The target was a BlaI/MecI/CopY family transcriptional regulator from Actinomycetes.

Target sequence: MSAESPAREPSVERSSGGAARRRPGMLEDEVLAVLWTAGRAMTPAEVRGRLDDRLAYTTVMSTLARMHRKGLVSRRPVKKGYSYLPTVDEASHTARAMTDLLSRRHDHAGVLARFVSSLSPEDEALLQRMLGGGEDA

Starting antibody Fv, with heavy (HC) and light (LC) chains each numbered sequentially: VH: EVQLVQSGAEVKKPGESLKISCKGSGYSFTYADIGWVRQMPGKGLEWMGLIAPVALLTEYSPSFQGQVTISADKSITTAYLQWSSLKASDTAMYYCARQDWNSGGTLDSWGQGTLVTVSS VL: DIVMTQTPLSSPVTLGQPASISCRSSQSLEDSKGTNYLSWLQQRPGQPPRLLIYEASKRFSGVPDRFSGSGAGTDFTLKISRVEAEDVGVYYCMQSFETPPTFGGGTKVEIK

Here is the predicted structure of the unmutated complex.
């Protein structure tokens, strides 16, 4: 059964006091998180069910279509539409986002210093091993 | 410049195990699936299954479900096809191919093939 | 499983003349957006297959323009406008509309 009904994307209205509104890419990140945890390809209906049933089906479907155009997900035909799988794993996606944030900053040294000082002891040790390993032949 | 390089030919006896490899390069390994295709001597092509490296998700043809294991190691961009106990009927050429869903799930780059011969 | 039927089984062709290969599927390969999940592969003697045509009619990168694909739904055709010596081999259609992907039985193109 096709469940495709046209629905408007949610209207976003700014109110005084900083009303929540979905930034560009925020829904995409939420969709990716669902896909990474699913362990299988998912339809827009399944993704919607994992996110927020108040989202319109067409909003989730248009988001997945946009993500597909961007190369963030691949899709396969199913009897009624498509199922989707991410094209990048979570670690790679997260690392890219961190690199993008750093590259947009003028003070790389300041940002890196604060990032390193905020690491857990376990992550700091891991980073030191990864960076220090190349010193020894 | 997508390349898939397979491990070399194998001569085995019935009952032995075997794991053959397919190393991908020239593309982001998680971008596309790796499919495995069997070609028995003098015969056509049979799709065996695939692995989606992004999630290590496998999918098998019903004819091969339970007969082989498909796996991958993302850190070395390599997919594997594995038998726990070979039969003489497993004698065939085995290809890996990149299965690209941006071109409709087509097999757009192929390895050179691994000839597996199983005989007493 | 979707059954893919190719005709002819063998196509002897004079150099420079056209060749035409037919592929019929047991059910439609077309999705709701009009995409046909049908591809054509070429296997030259002693070589792995290579992709020629995807989505029924789109030529893959590096494939000469003498190869063309057409058709939709259940009926598909590969044409070689002028056969060259390097075109000898076996041609397969393949569907990727549903799992498992399945191939036609192959059409051998040879020079007579």
């Amino acid at each position: 059964m096709s469940a495709e009904s046209p629905a408007r994307e949610p209207s976003v209205e700014r109110s005084s006091g900083g009303a929540a509104r979905r930034r560009p890419g925020m829904l995409e990140d939420e969709v990716l998180a669902v896909l990474w945890t699913a362990g299988r390809a998912m339809t827009p209906a399944e993704v919607r069910g994992r996110l927020d049933d108040r989202l319109a089906y067409t909003t989730v479907m248009s988001t997945l279509a946009r993500m597909h155009r961007k190369g963030l997900v691949s899709r396969r035909p199913v009897k009624k539409g498509y199922s989707y799988l991410p094209t990048v794993d979570e670690a790679s996606h997260t690392a890219r986002a961190m690199t993008d944030l750093l590259s947009r900053r003028h003070d790389h040294a300041g940002v890196l210093a604060r990032f390193v000082s905020s690491l857990s002891p376990e992550d700091e040790a891991l980073l030191q091993r990864m960076l220090g390993g190349g010193e020894d032949a | 410049e997508v390349q898939l390089v397979q491990s070399g030919a194998e001569v085995k006896k019935p009952g032995e195990s075997l794991k053959i490899s397919c190393k991908g390069s020239g593309y982001s390994f998680t971008y596309a699936d790796i499919g495995w295709v069997r070609q028995m001597p003098g015969k056509g092509l049979e799709w065996m299954g695939l692995i989606a490296p992004v999630a290590l998700l496998t999918e098998y043809s019903p004819s091969f479900q339970g007969q082989v294991t498909i796996s991958a190691d993302k850190s070395i961009t390599t997919a594997y096809l594995q038998w726990s106990s070979l039969k003489a009927s497993d004698t065939a050429m085995y290809y890996c191919a990149r299965q690209d869903w941006n071109s409709g799930g087509t097999l757009d780059s192929w390895g050179q093939g691994t000839l597996v011969t199983v005989s007493s | 499983d979707i059954v893919m039927t190719q005709t002819p089984l063998s196509s002897p062709v004079t150099l420079g003349q056209p060749a035409s290969i037919s592929c019929r599927s047991s059910q439609s390969l077309e999705d709701s957006k009009g995409t046909n999940y049908l591809s054509w592969l070429q296997q030259r003697p002693g070589q792995p297959p290579r992709l020629l045509i995807y989505e029924a009619s789109k030529r893959f990168s590096g494939v000469p323009d003498r190869f063309s694909g057409s058709g939709a739904g259940t009926d598909f055709t590969l044409k070689i406008s002028r056969v060259e010596a390097e075109d000898v081999g076996v041609y397969y259609c393949m569907q990727s509309f549903e799992t498992p992907p399945t191939f036609g039985g192959g059409t051998k193109v040879e020079i007579k």

All structures and changes in binding described here were computed predictions, not measurements.

## Step 1: HC Thr30→Pro

With HC Thr30→Pro in CDR-H1, the variant ranked far worse than the starting design. The threonine had donated or accepted a hydrogen bond at the backbone of target Thr87, whereas the variant could not be placed reliably on the target. Proline lacks both a hydroxyl and a backbone NH and restricts loop shape, any of which may have mattered. The starting design remained the parent.

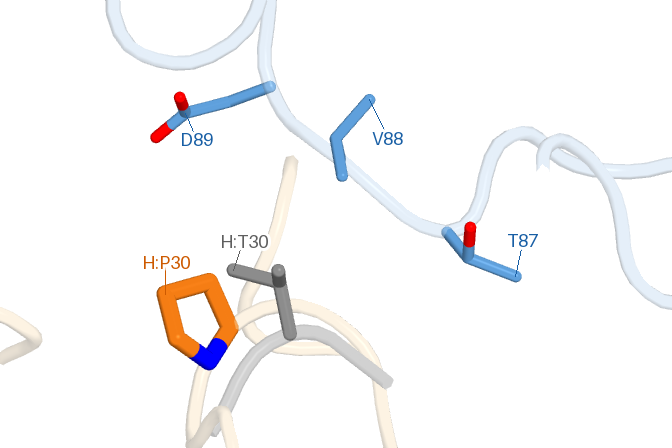
HC Thr30→Pro overlaid on the parent's pose near target Thr87, Val88 and Asp89, with the old side chain gray, the new one orange and target residues blue. Throughout, dashed lines are the polar contacts of just the one model drawn; the description keeps to bonds found in a majority of the models.

## Step 2: LC Lys33→Glu

LC Lys33→Glu, in CDR-L1, increased predicted affinity. The lysine had rested against target Tyr82; glutamate kept that contact and added a salt bridge to Arg75, on a target strand. Reversing the charge probably turned an unfavorable positive neighbor into a partner. This variant became the parent.

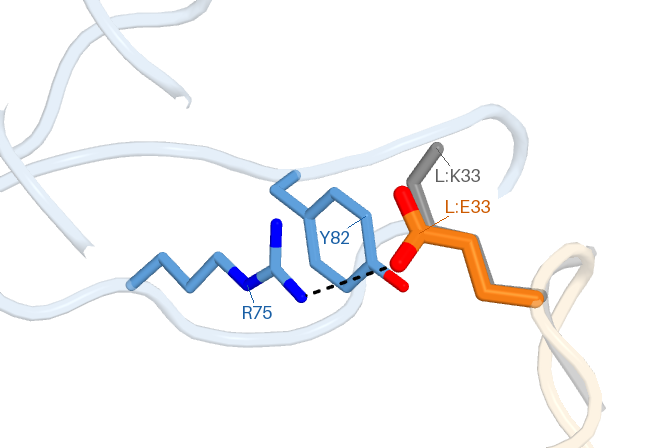
LC Lys33→Glu with target Arg75 and Tyr82.

## Step 3: HC Leu57→Gln/Trp101→Asp

After HC Leu57→Gln/Trp101→Asp, the modelled interface deteriorated sharply. In the parent, the CDR-H2 leucine lay against target Arg40, and the CDR-H3 tryptophan covered target Arg76 and Pro77. No dependable binding mode emerged for the variant. Both replacements traded nonpolar surface for polar groups, which may have undermined packing, but their effects could not be separated. Neither was kept.

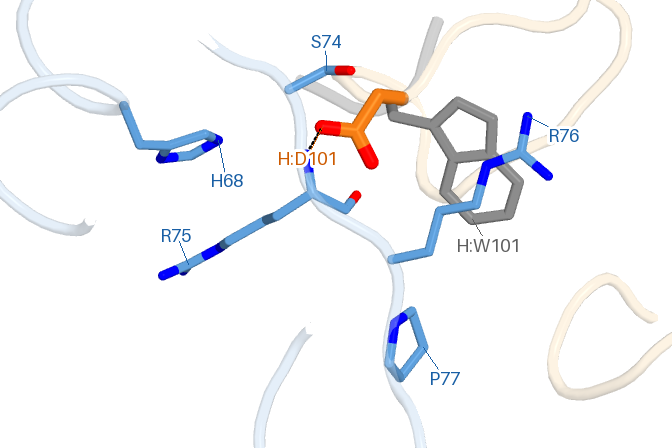
HC Trp101→Asp with target His68 and Ser74 through Pro77.

## Step 4: LC Tyr37→Glu/Phe97→Met

The predicted effect of LC Tyr37→Glu/Phe97→Met was negative. Both aromatic rings, from CDR-L1 and CDR-L3 respectively, had met target Pro77. Methionine maintained its contact, but glutamate only grazed the proline, and LC Asp31 lost its packing against target Tyr82. Aromatic faces pair well with proline rings, so removing them plausibly loosened this patch. The parent was retained.

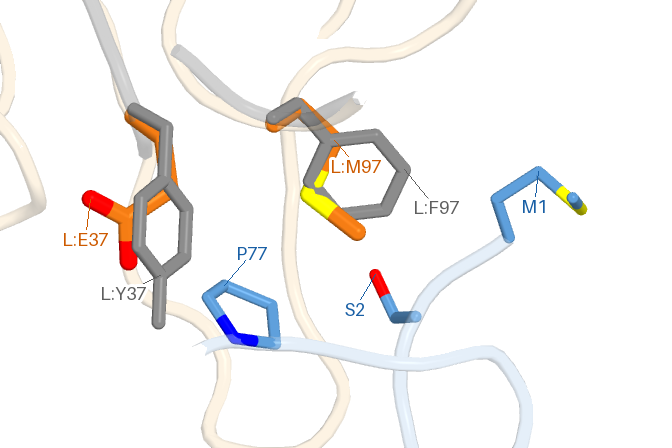
LC Tyr37→Glu/Phe97→Met near target Met1, Ser2 and Pro77, with the parent overlaid on the variant's pose.

## Step 5: HC Trp101→Glu

HC Trp101→Glu alone caused a large decrease in predicted affinity. Without the indole that had lain over target Arg76 and Pro77, the antibody had no well-defined position on the target. An acid might seem a natural partner for arginine, but the result suggested that this site depended on a broad packing surface. Tryptophan stayed.

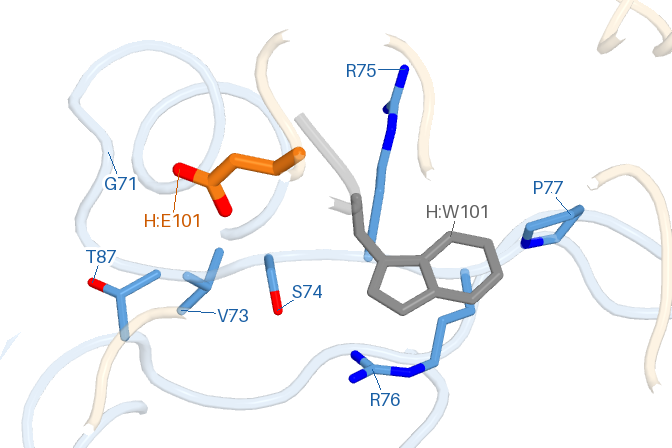
HC Trp101→Glu overlaid on the parent's pose, with target residues including Arg75, Arg76 and Pro77.

## Step 6: HC Trp101→Pro/LC Glu33→Asp

The combination HC Trp101→Pro/LC Glu33→Asp ranked far worse and was dropped. The predicted complex was too uncertain to read new contacts from. Proline removed the ring system covering target Arg76 and Pro77, while aspartate shortened the side chain reaching target Arg75 and Tyr82. Step 5 made tryptophan loss a likely contributor, although the cost of the shorter acid remained unknown.

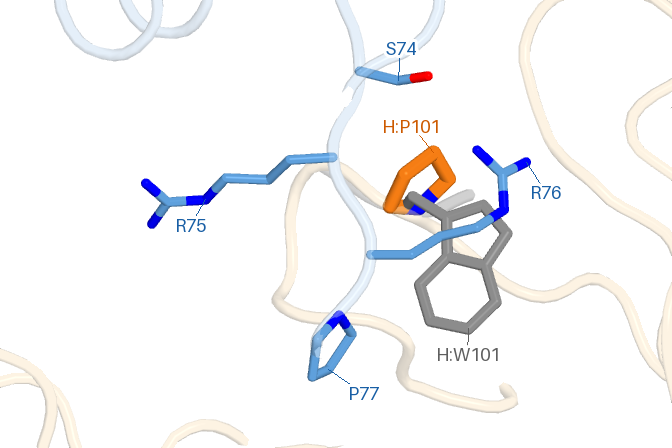
HC Trp101→Pro with target Ser74 through Pro77.

## Step 7: HC Ala55→Tyr/Asn102→Asp

With HC Ala55→Tyr/Asn102→Asp, predicted affinity decreased. The CDR-H2 alanine had contacted only target Gly39. Tyrosine spread across target Trp36, Gly39, Arg40, Leu85 and Pro86, and hydrogen-bonded to the helical backbone at target Leu35 and Trp36. In CDR-H3, aspartate preserved asparagine's hydrogen bond to target His68.

These richer contacts did not explain the decline. Burying a hydroxyl or a new charge can be costly, but neither was tested alone. The parent was unchanged.

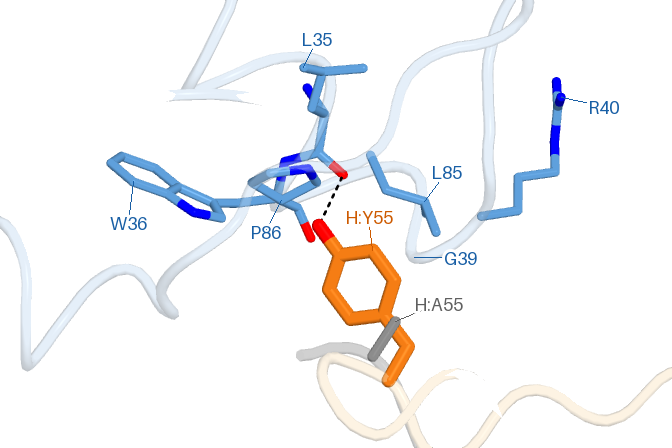
HC Ala55→Tyr with target Leu35, Trp36, Gly39, Arg40, Leu85 and Pro86.

## Step 8: HC Ala52→His

HC Ala52→His, in CDR-H2, ranked about level with the parent. Alanine had scarcely reached target Leu85; histidine packed against it and hydrogen-bonded to the backbone of target Pro86. Nearby, HC Val54 gained contact with target Thr87, and HC Leu57 with target Gly39. However, HC Ala55 lost its packing with that glycine, as did HC Trp101 with target Pro77. Gains and losses apparently cancelled, and alanine was retained.

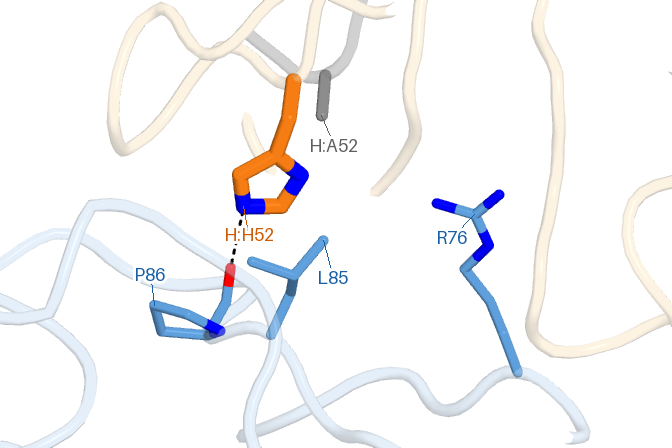
HC Ala52→His with target Arg76, Leu85 and Pro86.

## Step 9: LC Ser32→Thr

The predicted effect of LC Ser32→Thr was neutral. Both side chains made only glancing contact from CDR-L1 to target Tyr82, so adding a methyl group while keeping the hydroxyl seemed to offer little. The replacement was not carried forward.

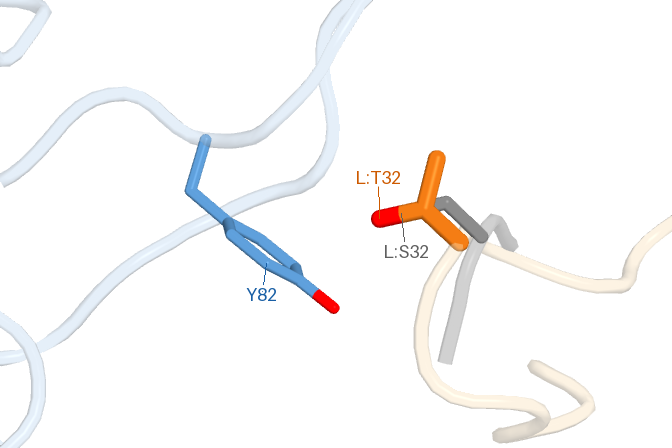
LC Ser32→Thr beside target Tyr82.

## Step 10: LC Asp31→Glu/Phe97→Met

With LC Asp31→Glu/Phe97→Met, the modelled interface deteriorated. The CDR-L1 aspartate had both hydrogen-bonded to target Tyr82 and packed against it, but the longer glutamate kept only the bond. Methionine again took over phenylalanine's contact with target Pro77. Its presence here and in step 4 cast suspicion on the loss of the rigid ring, though each time another replacement could have been responsible. Both were discarded.

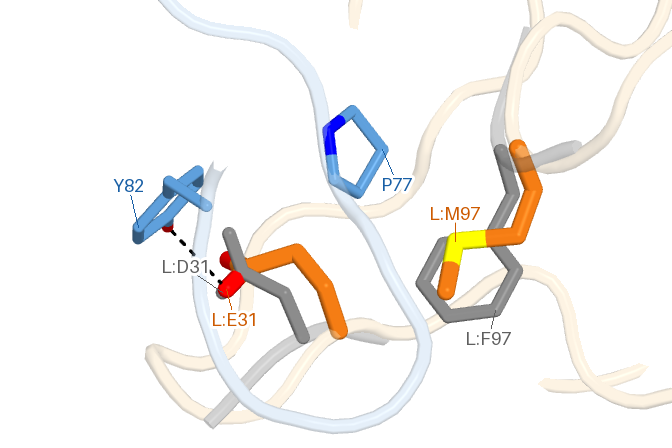
LC Asp31→Glu/Phe97→Met with target Pro77 and Tyr82.

## Step 11: HC Val54→Tyr

HC Val54→Tyr had a strongly negative predicted effect. The CDR-H2 valine had nestled against Pro86 and Val88 in a target loop, and the variant yielded no trustworthy arrangement of the complex. Tyrosine may have been too large for a space suited to a compact, branched side chain. Valine was kept.

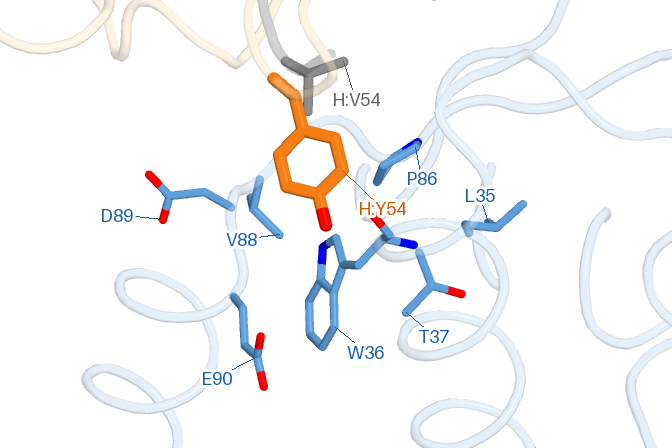
HC Val54→Tyr with target residues including Trp36, Pro86, Val88 and Asp89.

## Step 12: LC Ser32→Val

LC Ser32→Val improved the modelled interface. Where serine had merely brushed target Tyr82, valine packed against both that ring and target Lys80. Valine is close in size and shape to the threonine of step 9, so the benefit probably came from having a methyl in place of the hydroxyl. The new parent carried LC Val32 and Glu33.

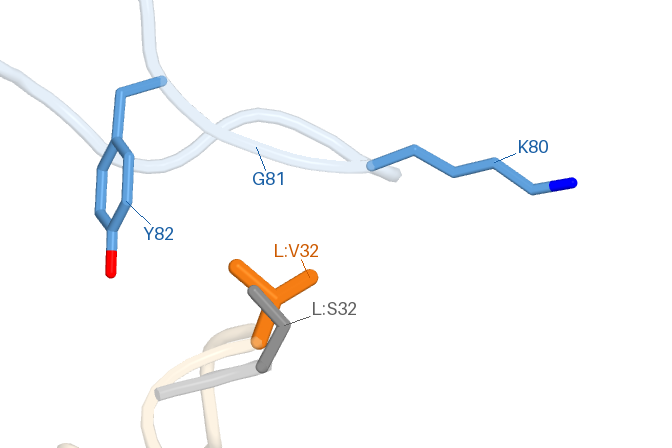
LC Ser32→Val with target Lys80, Gly81 and Tyr82.

## Step 13: HC Ala52→His

On this parent, HC Ala52→His left predicted affinity essentially unchanged. Histidine again closed the gap to target Leu85, this time without the backbone hydrogen bond. HC Glu59 gained a salt bridge to target Arg76, while HC Trp101 once more lost its packing with target Pro77. This looked like another even exchange, and it was not adopted.

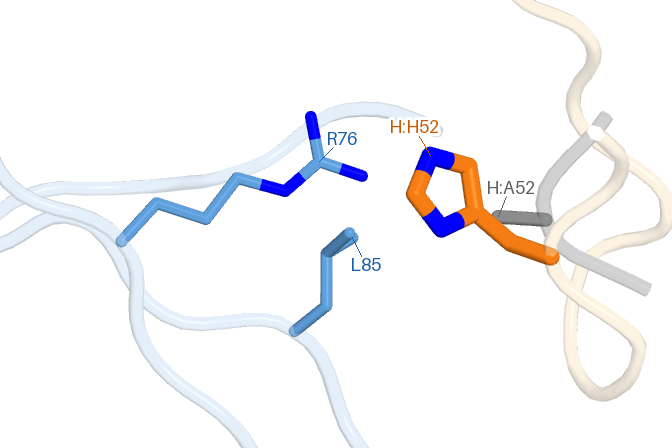
HC Ala52→His with target Arg76 and Leu85.

## Step 14: HC Leu57→Tyr

The HC Leu57→Tyr variant ranked about the same as the parent. Tyrosine preserved leucine's contact with target Arg40 and extended to target Leu85, but HC Trp101 no longer lay against target Pro77. That loss may have offset the added surface. Leucine remained.

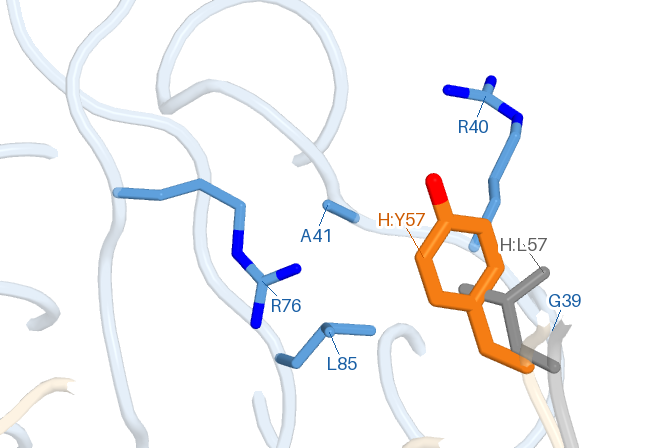
HC Leu57→Tyr with target Gly39, Arg40, Ala41, Arg76 and Leu85.

## Step 15: HC Tyr31→Ala/Ala55→Phe

With HC Tyr31→Ala/Ala55→Phe, predicted affinity increased. The CDR-H1 tyrosine had hardly engaged target Thr87, whereas alanine sat against it and formed a backbone-to-backbone hydrogen bond, perhaps because the smaller residue let the loop approach. At HC position 55, a marginal contact with target Gly39 grew into packing across target Leu35, Trp36, Gly39, Arg40, Leu85 and Pro86.

Phenylalanine covered much the same patch as the tyrosine of step 7, with no hydroxyl to bury. The accompanying replacements differed, however, so the comparison did not establish which ring was preferable, and neither change here could take sole credit. Both entered the parent.

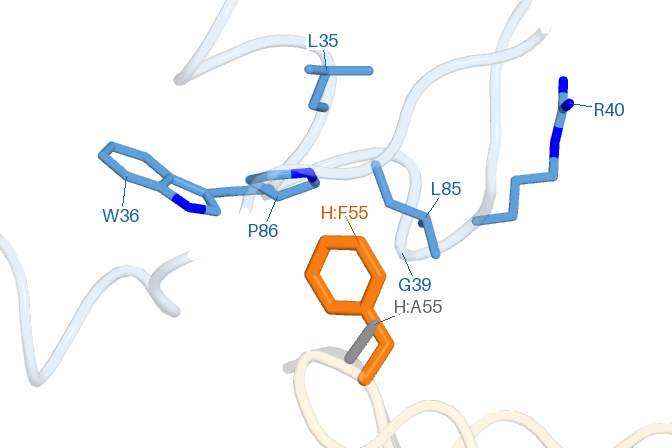
HC Ala55→Phe with target Leu35, Trp36, Gly39, Arg40, Leu85 and Pro86.

## Step 16: HC Leu57→Tyr

Repeated on the updated parent, HC Leu57→Tyr ranked worse. Tyrosine gave up leucine's packing against target Arg40 and only skimmed target Gly39, while HC Val54 lost its packing with target Leu85. Since HC Phe55 now lay against target Arg40 and Leu85, the two rings may have competed for space, which would explain the difference from step 14. The parent was kept.

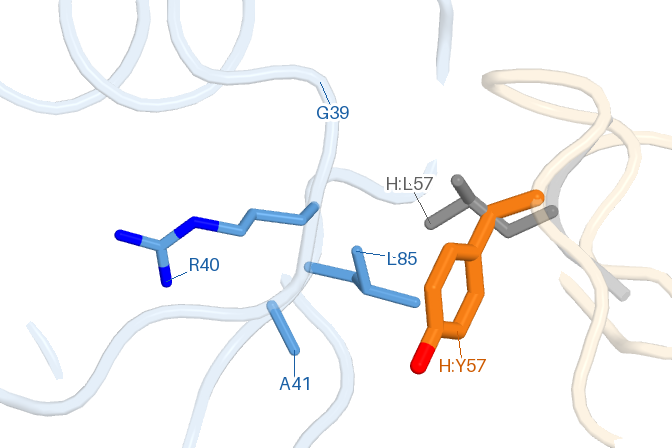
HC Leu57→Tyr with target Gly39, Arg40, Ala41 and Leu85.

## The final design and the target's preferences

The best design came from step 15 and carried HC Tyr31→Ala/Ala55→Phe and LC Ser32→Val/Lys33→Glu. It ranked far better than the start, and its interface was predicted with moderate confidence.

Final sequence: VH: EVQLVQSGAEVKKPGESLKISCKGSGYSFTAADIGWVRQMPGKGLEWMGLIAPVFLLTEYSPSFQGQVTISADKSITTAYLQWSSLKASDTAMYYCARQDWNSGGTLDSWGQGTLVTVSS VL: DIVMTQTPLSSPVTLGQPASISCRSSQSLEDVEGTNYLSWLQQRPGQPPRLLIYEASKRFSGVPDRFSGSGAGTDFTLKISRVEAEDVGVYYCMQSFETPPTFGGGTKVEIK

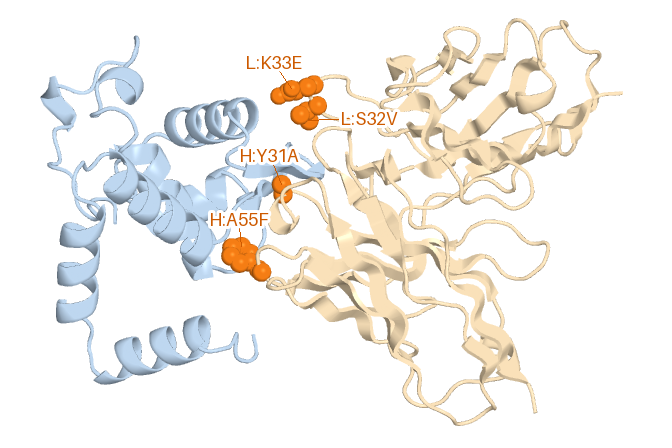
The final complex, with the target pale blue, the antibody pale orange and side chains that differ from the start as orange spheres.

Along target Arg75 to Pro77, the predictions favored acids for the arginines together with aromatic packing. LC Glu33 paired with target Arg75 and HC Asp33 with target Arg76, while HC Trp101, LC Tyr37 and LC Phe97 gathered around target Pro77. At target Tyr82, the favored design offered a short hydrogen-bonding residue, LC Asp31, and a small nonpolar one, LC Val32, which in the final complex also met target Gly81.

Along target Leu85 to Asp89, compact residues were favored: HC Thr30 and Ala31 bonded to the backbone of target Thr87, and HC Val54 supplied packing. Framework HC Lys74 added a salt bridge to target Asp89. The adjoining patch around target Trp36 and Arg40 accommodated a large hydrophobic ring, HC Phe55, with HC Leu57 beside it.

The predictions argued most strongly against losing HC Trp101, or placing proline at HC position 30 or tyrosine at HC position 54. They also disfavored HC Tyr57 next to Phe55 and, on evidence from paired replacements only, removing the LC rings around target Pro77. Extra contacts brought no predicted gain when existing ones were lost in exchange.